Interviewer: The target is the toxin CcdB from Paracoccaceae, with this sequence: MADQFDLYRMAEGDYVIVLQSDLLDDLNTRAVCLAIPEGAAVPALSALSPVLTAGDIRLRLAPHVLATLTVAELGSFVASFSHERDRIIRAFDLMLTGS

The starting design is an 88-residue minibinder: SNMSFFDVLIKYIEELIEKDFETLEEFKEEYKRAVKQYYADEGEELSDDALKIIDEFATFGAWAYEQSKKGNKMVFFSAEELEELLNS

The two are predicted to dock like this:
């Protein structure tokens, strides 16, 4: 439930991707980052904000916009982005190191 | 210093959101100046990618500043905490 790199749509309409590894110590909360649906009025390409796809879904990762949510606050499951793991990790590595 | 790039970025957000600025543009310019000065003092040249990230964080920081002035508490992750969350 609420696995790493799952996309959720919160009740308020925002989209978040679960970042937390599938560790089993604390299952009540999830660290997430914001995901911005493709086609929103979002500026052009940034090395920090990769475009990710799952089927027909296209979204932009915002790795600097982070939160901790309870599982209940995640809202509705939309899709798994586990196949985009390498791109997601690379975006965070760039943000963390600046290179 | 052993501070990661991300930790430096967060440090200056945490520091500057406690101050007062007349405009968000003044916040953003001071943020960019402070981070660049930190690396100039360390004798390090910033890559084009690092400069882009600093600009994006200035915008995020301005948002955090607005939240702080509304009384919303801001909680930030360290680089170590974020890596631990991502790694197995």

Where on the target does it sit?

Designer: On a largely hydrophobic surface formed by the target's C-terminal helix and tail, from about Ile89 to Gly98, and by strand residues such as Ala31 and Leu66. Target loops around Ser21 and Ser46 add polar groups. All the structures and outcomes we discuss are computed predictions, with no experimental measurement behind them.

Interviewer: Each trial mutates the best binder so far, the incumbent. What comes of phenylalanine 6 to aspartate with glutamate 83 to arginine?

Designer: The pair is predicted to be damaging. In helix 1, the binder's Phe6 lies against target Met95 and Leu96, with a backbone hydrogen bond to the latter. Its Glu83, in helix 4, also meets that leucine. A charge replacing the ring may suit this greasy patch poorly, but the variant has no reliable pose, and neither mutation can be blamed alone.

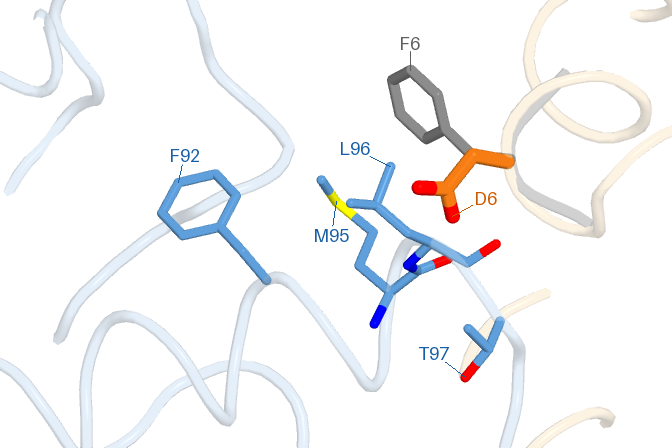
Phenylalanine 6 to aspartate, overlaid on the earlier pose, with the old side chain gray, the new one orange and target Phe92, Met95, Leu96 and Thr97 blue. Here and below, any dashes link polar atoms that lie close in one sampled model; the description keeps to bonds found in a majority of the models.

Interviewer: And phenylalanine 6 to leucine with leucine 86 to histidine?

Designer: That is predicted to be severely damaging. The binder's Leu86, in helix 4, nestles among target Leu19, Ile89 and Phe92, where a polar histidine probably fits badly. Losing the Phe6 ring may also contribute, and the variant cannot be placed with confidence.

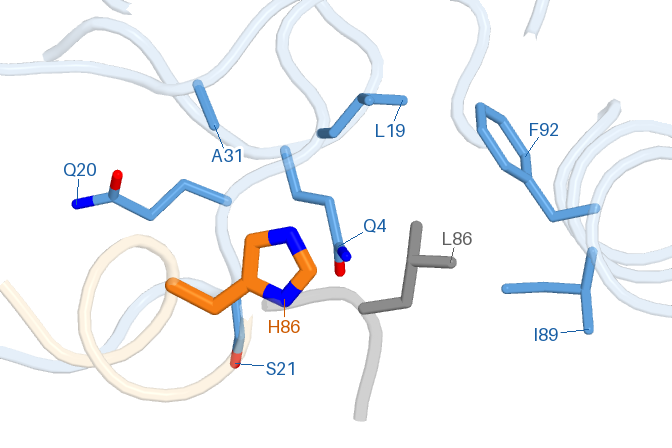
Leucine 86 to histidine, overlaid on the earlier pose, near target Leu19, Ile89 and Phe92.

Interviewer: What about phenylalanine 6 to asparagine with isoleucine 53 to leucine?

Designer: Again the prediction is severely damaging, with no dependable pose. The binder's Ile53, in helix 3, rests on target Leu48 and Leu94. Leucine changes the shape there, while asparagine makes position 6 polar. Either could spoil the packing.

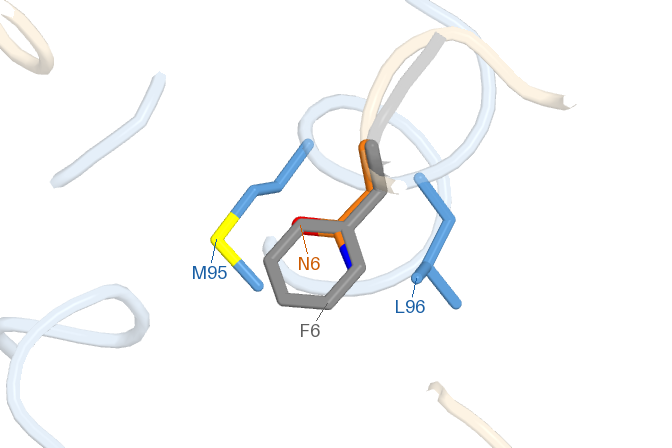
Phenylalanine 6 to asparagine, overlaid on the earlier pose, beside target Met95 and Leu96.

Interviewer: How does leucine 86 to valine fare?

Designer: It is predicted to be highly damaging, and the binder's placement becomes uncertain. Valine is hydrophobic but shorter, so it may fail to reach target Leu19, Ile89 and Phe92. It also favors helices less, which could disturb this residue's backbone hydrogen bond to target Gln4.

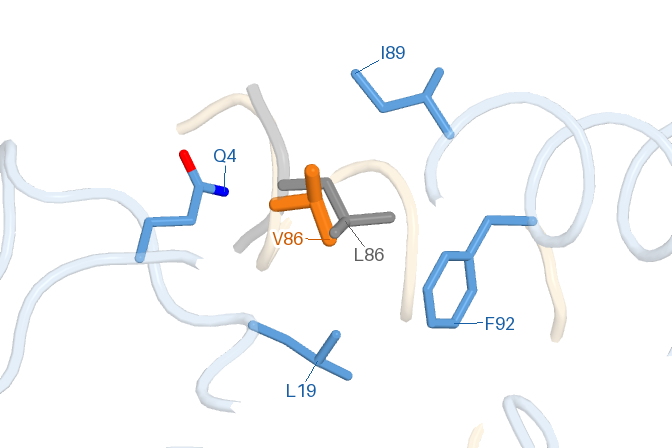
Leucine 86 to valine, with target Gln4, Leu19, Ile89 and Phe92.

Interviewer: What of leucine 82 to isoleucine together with leucine 85 to isoleucine?

Designer: These are predicted to be strongly advantageous, and both enter the incumbent. In binder helix 4, Ile82 keeps target Leu66 and Phe92 and adds Leu96. The binder's Ile85 keeps target Gln20, Ala31 and the backbone hydrogen bond with Ser21, and adds Leu19. Moving the side-chain branch seems to match the hydrophobic surface better, though the credit belongs to the pair.

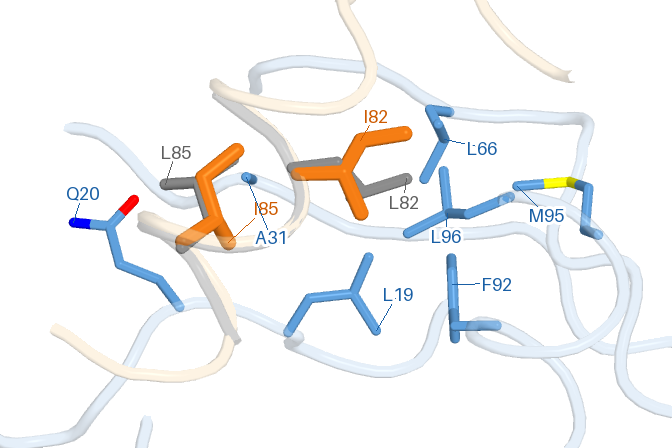
Leucines 82 and 85 to isoleucine, with target Leu19, Gln20, Ala31, Leu66, Phe92 and Leu96.

Interviewer: And glutamate 56 to aspartate?

Designer: It is predicted to be advantageous and is carried forward. The binder's Glu56, in helix 3, hydrogen-bonds to target Ser46 in the starting design, but in the incumbent it only grazes Ser46 and Leu48. Asp56 sits against target Ser46 and hydrogen-bonds to it and to the backbone of Ala47. The shorter side chain probably holds the same charge at a better distance from this loop.

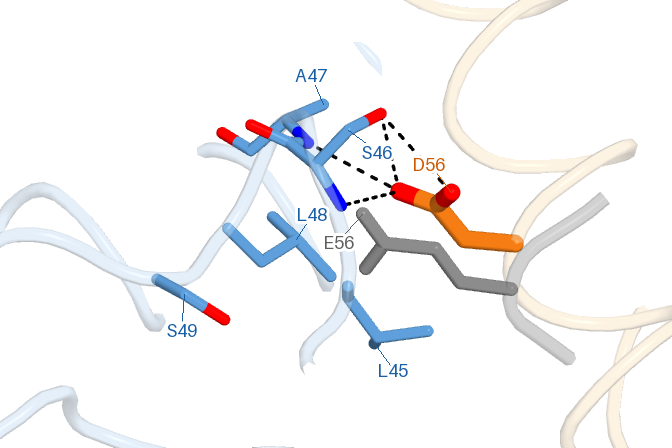
Glutamate 56 to aspartate, beside target Ser46, Ala47 and Leu48.

Interviewer: What does phenylalanine 5 to isoleucine do?

Designer: The mutation is predicted to be very damaging. In binder helix 1, Phe5 covers target Thr97 and Gly98, whereas isoleucine just brushes Gly98. The hydrogen bonds from binder Phe6 and Ser47 to the backbone of target Leu96 and Gly98 also disappear, suggesting that the ring holds the tail in position for them.

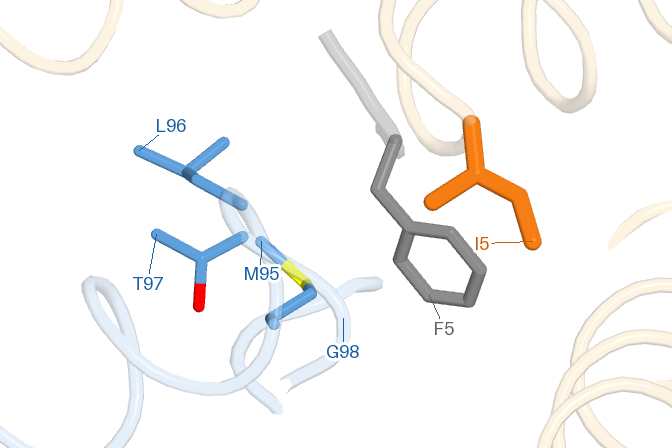
Phenylalanine 5 to isoleucine, with target Met95 through Gly98.

Interviewer: How about alanine 79 to arginine?

Designer: Severely damaging, according to the prediction. The binder's Ala79, in helix 4, makes only glancing contact with target Leu96, yet the arginine variant has no trustworthy pose. There may be too little room for a long, charged side chain, though the contacts do not establish that.

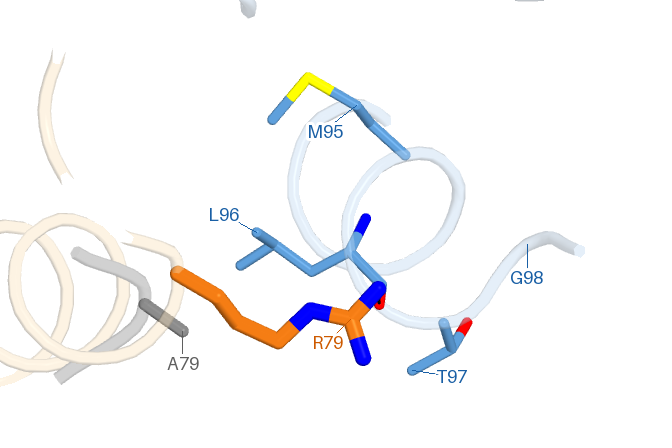
Alanine 79 to arginine, with target Met95 through Gly98.

Interviewer: And phenylalanine 6 to leucine with aspartate 56 to histidine?

Designer: Together they are predicted to be highly damaging, leaving no reliable placement. The binder gives up both the ring against target Met95 and Leu96 and the carboxylate facing Ser46 and Ala47. Both losses plausibly matter, but leucine at position 6 never appears alone, so its share is unknown.

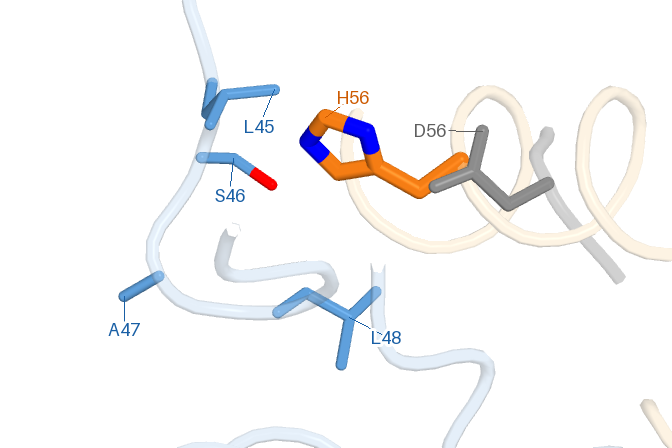
Aspartate 56 to histidine, near target Leu45 through Leu48.

Interviewer: What happens with leucine 86 to glutamine?

Designer: This is predicted to be severely damaging, and the pose is unresolved. Glutamine has enough length but would bring a polar amide to target Leu19, Ile89 and Phe92. Taken with valine and the histidine variant, it suggests that this spot needs both reach and hydrophobicity.

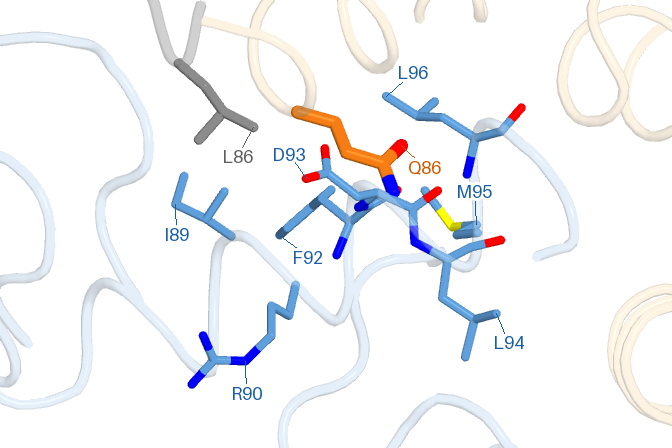
Leucine 86 to glutamine, overlaid on the earlier pose, with target residues including Ile89 and Phe92.

Interviewer: And phenylalanine 5 to histidine?

Designer: The prediction is very damaging. Histidine finds no stable contact in place of those with target Thr97 and Gly98, and the binder shifts. Its Phe6 and Ser47 lose their hydrogen bonds to the target, and its Ile53 leaves target Leu94. A smaller, more polar ring apparently cannot stand in for phenylalanine.

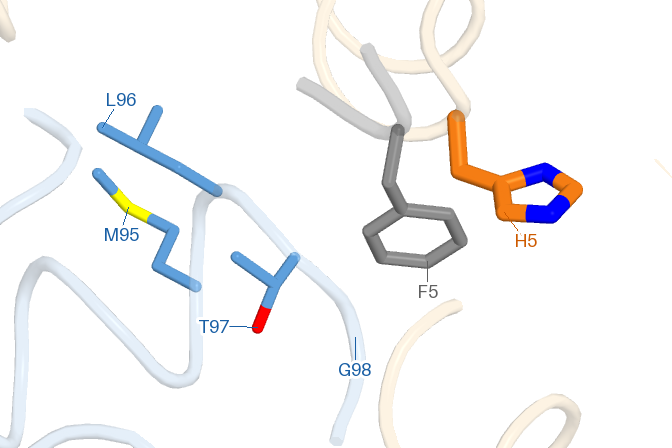
Phenylalanine 5 to histidine, with target Met95 through Gly98.

Interviewer: How does lysine 52 to isoleucine turn out?

Designer: It is predicted to be damaging. In binder helix 3, Lys52 skims target Ala47, while Ile52 settles against target Ser46, and binder Ser88 gains a hydrogen bond to target Ser21. These added contacts do not explain the poorer result.

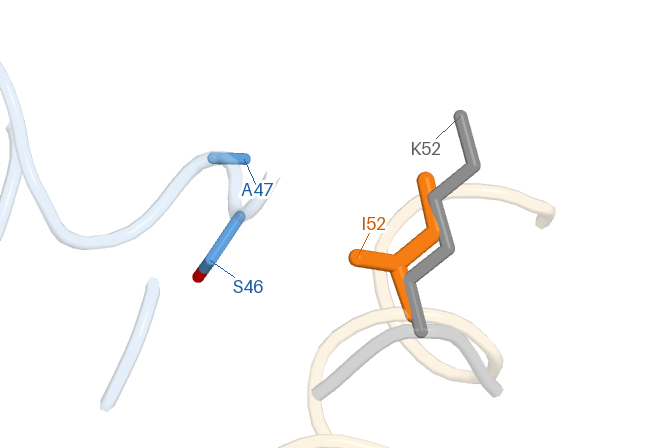
Lysine 52 to isoleucine, beside target Ser46 and Ala47.

Interviewer: What about phenylalanine 5 to leucine?

Designer: Leucine is predicted to be highly damaging. It only grazes target Leu96 and Gly98, and binder Phe6 and Ser47 again lose their hydrogen bonds to the target. Since isoleucine, histidine and leucine all fall short, the tail seems to need a face that is broad, flat and nonpolar at once.

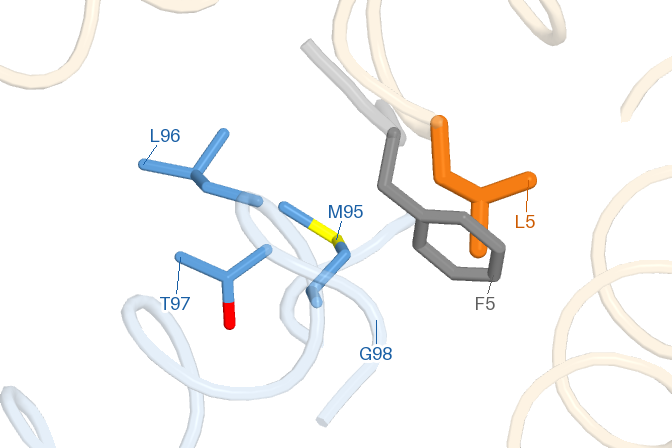
Phenylalanine 5 to leucine, with target Met95 through Gly98.

Interviewer: And aspartate 56 to methionine?

Designer: That mutation is predicted to be severely damaging. Methionine cannot reproduce aspartate's hydrogen bonds to target Ser46 and Ala47, and it makes no lasting contact. The pose moves, and binder Ile85 loses its backbone bond with target Ser21. The aspartate may therefore help align the whole binder.

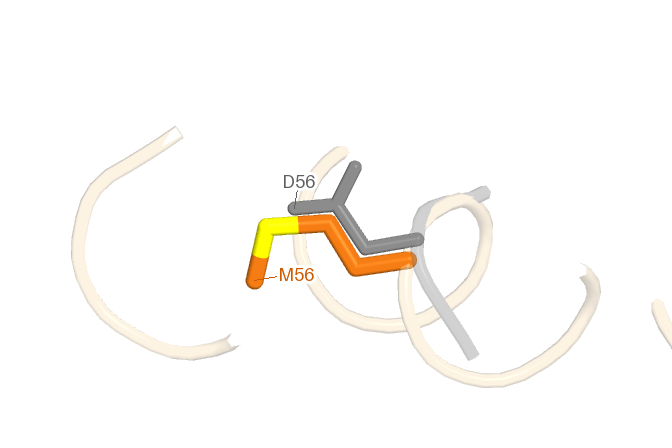
Aspartate 56 to methionine, with the old binder overlaid on the new pose and no target residue near enough to draw.

Interviewer: What comes of phenylalanine 6 to tyrosine?

Designer: Tyrosine is predicted to be advantageous and joins the incumbent. It preserves the packing against target Met95 and Leu96 and the backbone bond with Leu96, while binder Glu83 regains its starting contact with that leucine. Keeping the ring probably preserves the fit. The hydroxyl has no evident target partner, so the gain is only partly explained.

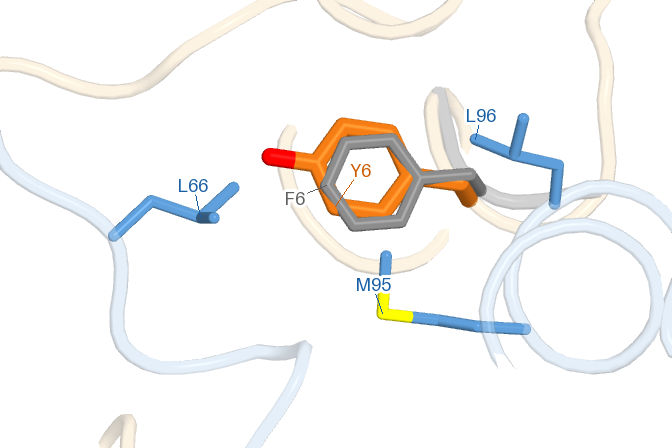
Phenylalanine 6 to tyrosine, with target Leu66, Met95 and Leu96.

Interviewer: How about serine 4 to phenylalanine with isoleucine 53 to asparagine?

Designer: The pair is predicted to be tolerated, with about the same result, so the incumbent stays. At binder loop position 4, phenylalanine turns a faint touch on target Leu96 into real packing. Binder Asn53 gives up isoleucine's packing against target Leu48 and Leu94, and merely brushes Leu94, Met95 and Gly98. A gain may offset a loss, or both may matter little.

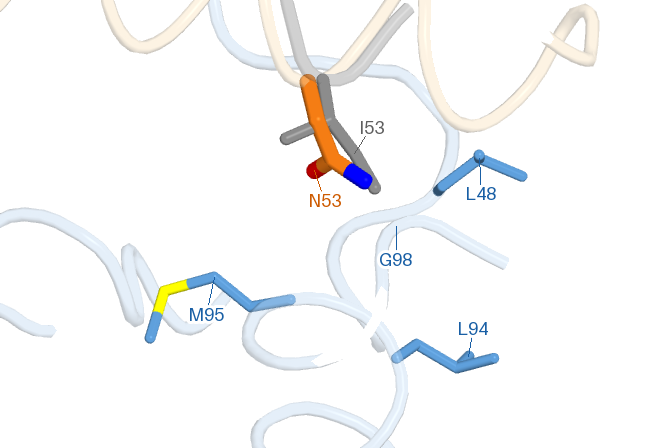
Isoleucine 53 to asparagine, with target Leu48, Leu94, Met95 and Gly98.

Interviewer: And aspartate 49 to isoleucine?

Designer: It is predicted to be tolerated, making no real difference, and is not kept. In binder helix 3, Asp49 scarcely reaches target Ala47 and Leu94. Isoleucine rests on Leu94, but binder Ser47 loses its hydrogen bond to target Gly98, which may cancel the benefit.

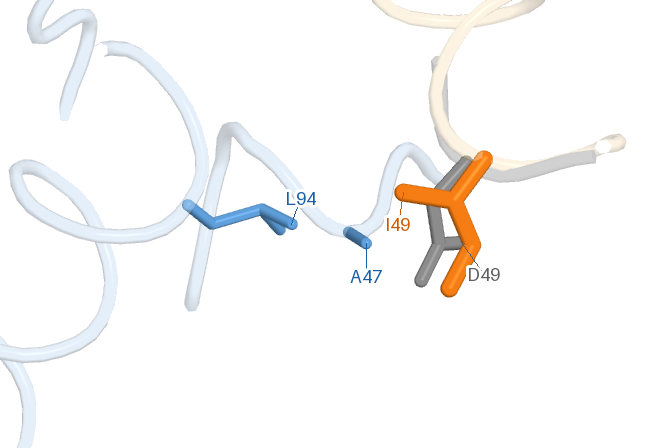
Aspartate 49 to isoleucine, near target Ala47 and Leu94.

Interviewer: Which design is best overall?

Designer: The one carrying Tyr6, Asp56, Ile82 and Ile85, a combination predicted to be strongly advantageous over the start: SNMSFYDVLIKYIEELIEKDFETLEEFKEEYKRAVKQYYADEGEELSDDALKIIDDFATFGAWAYEQSKKGNKMVFFSAEEIEEILNS

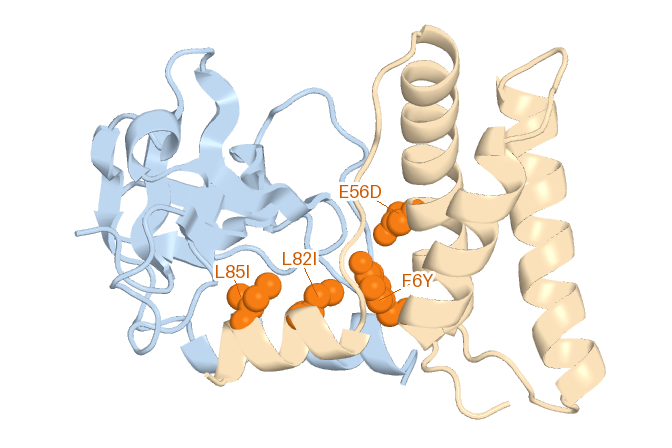
The final complex, with the target pale blue, the binder pale orange and side chains that differ from the start as orange spheres.

Interviewer: So what does this target want from a binder?

Designer: The predictions favor aromatic rings against the target's C-terminal end: phenylalanine at binder position 5 over Thr97 and Gly98, and tyrosine, ahead of phenylalanine, at position 6 against Met95 and Leu96. These accompany hydrogen bonds to the target's backbone, including the one from binder Ser47.

In binder helix 4, they favor closely fitted aliphatic side chains: isoleucines together at 82 and 85, and leucine at 86 reaching target Leu19, Ile89 and Phe92. At binder position 56, they favor a short aspartate that hydrogen-bonds to target Ser46. The binder's Phe57, Phe60 and Phe77 add packing along target His64 to Ala67, though no trial varies them.

The predictions argue against aliphatic residues or histidine at binder position 5, shorter or polar residues at 86, methionine at 56, arginine at 79 and isoleucine at 52. Extra hydrophobic contact alone does not ensure a better design. What they favor is a shape that fits while keeping the surrounding hydrogen bonds intact.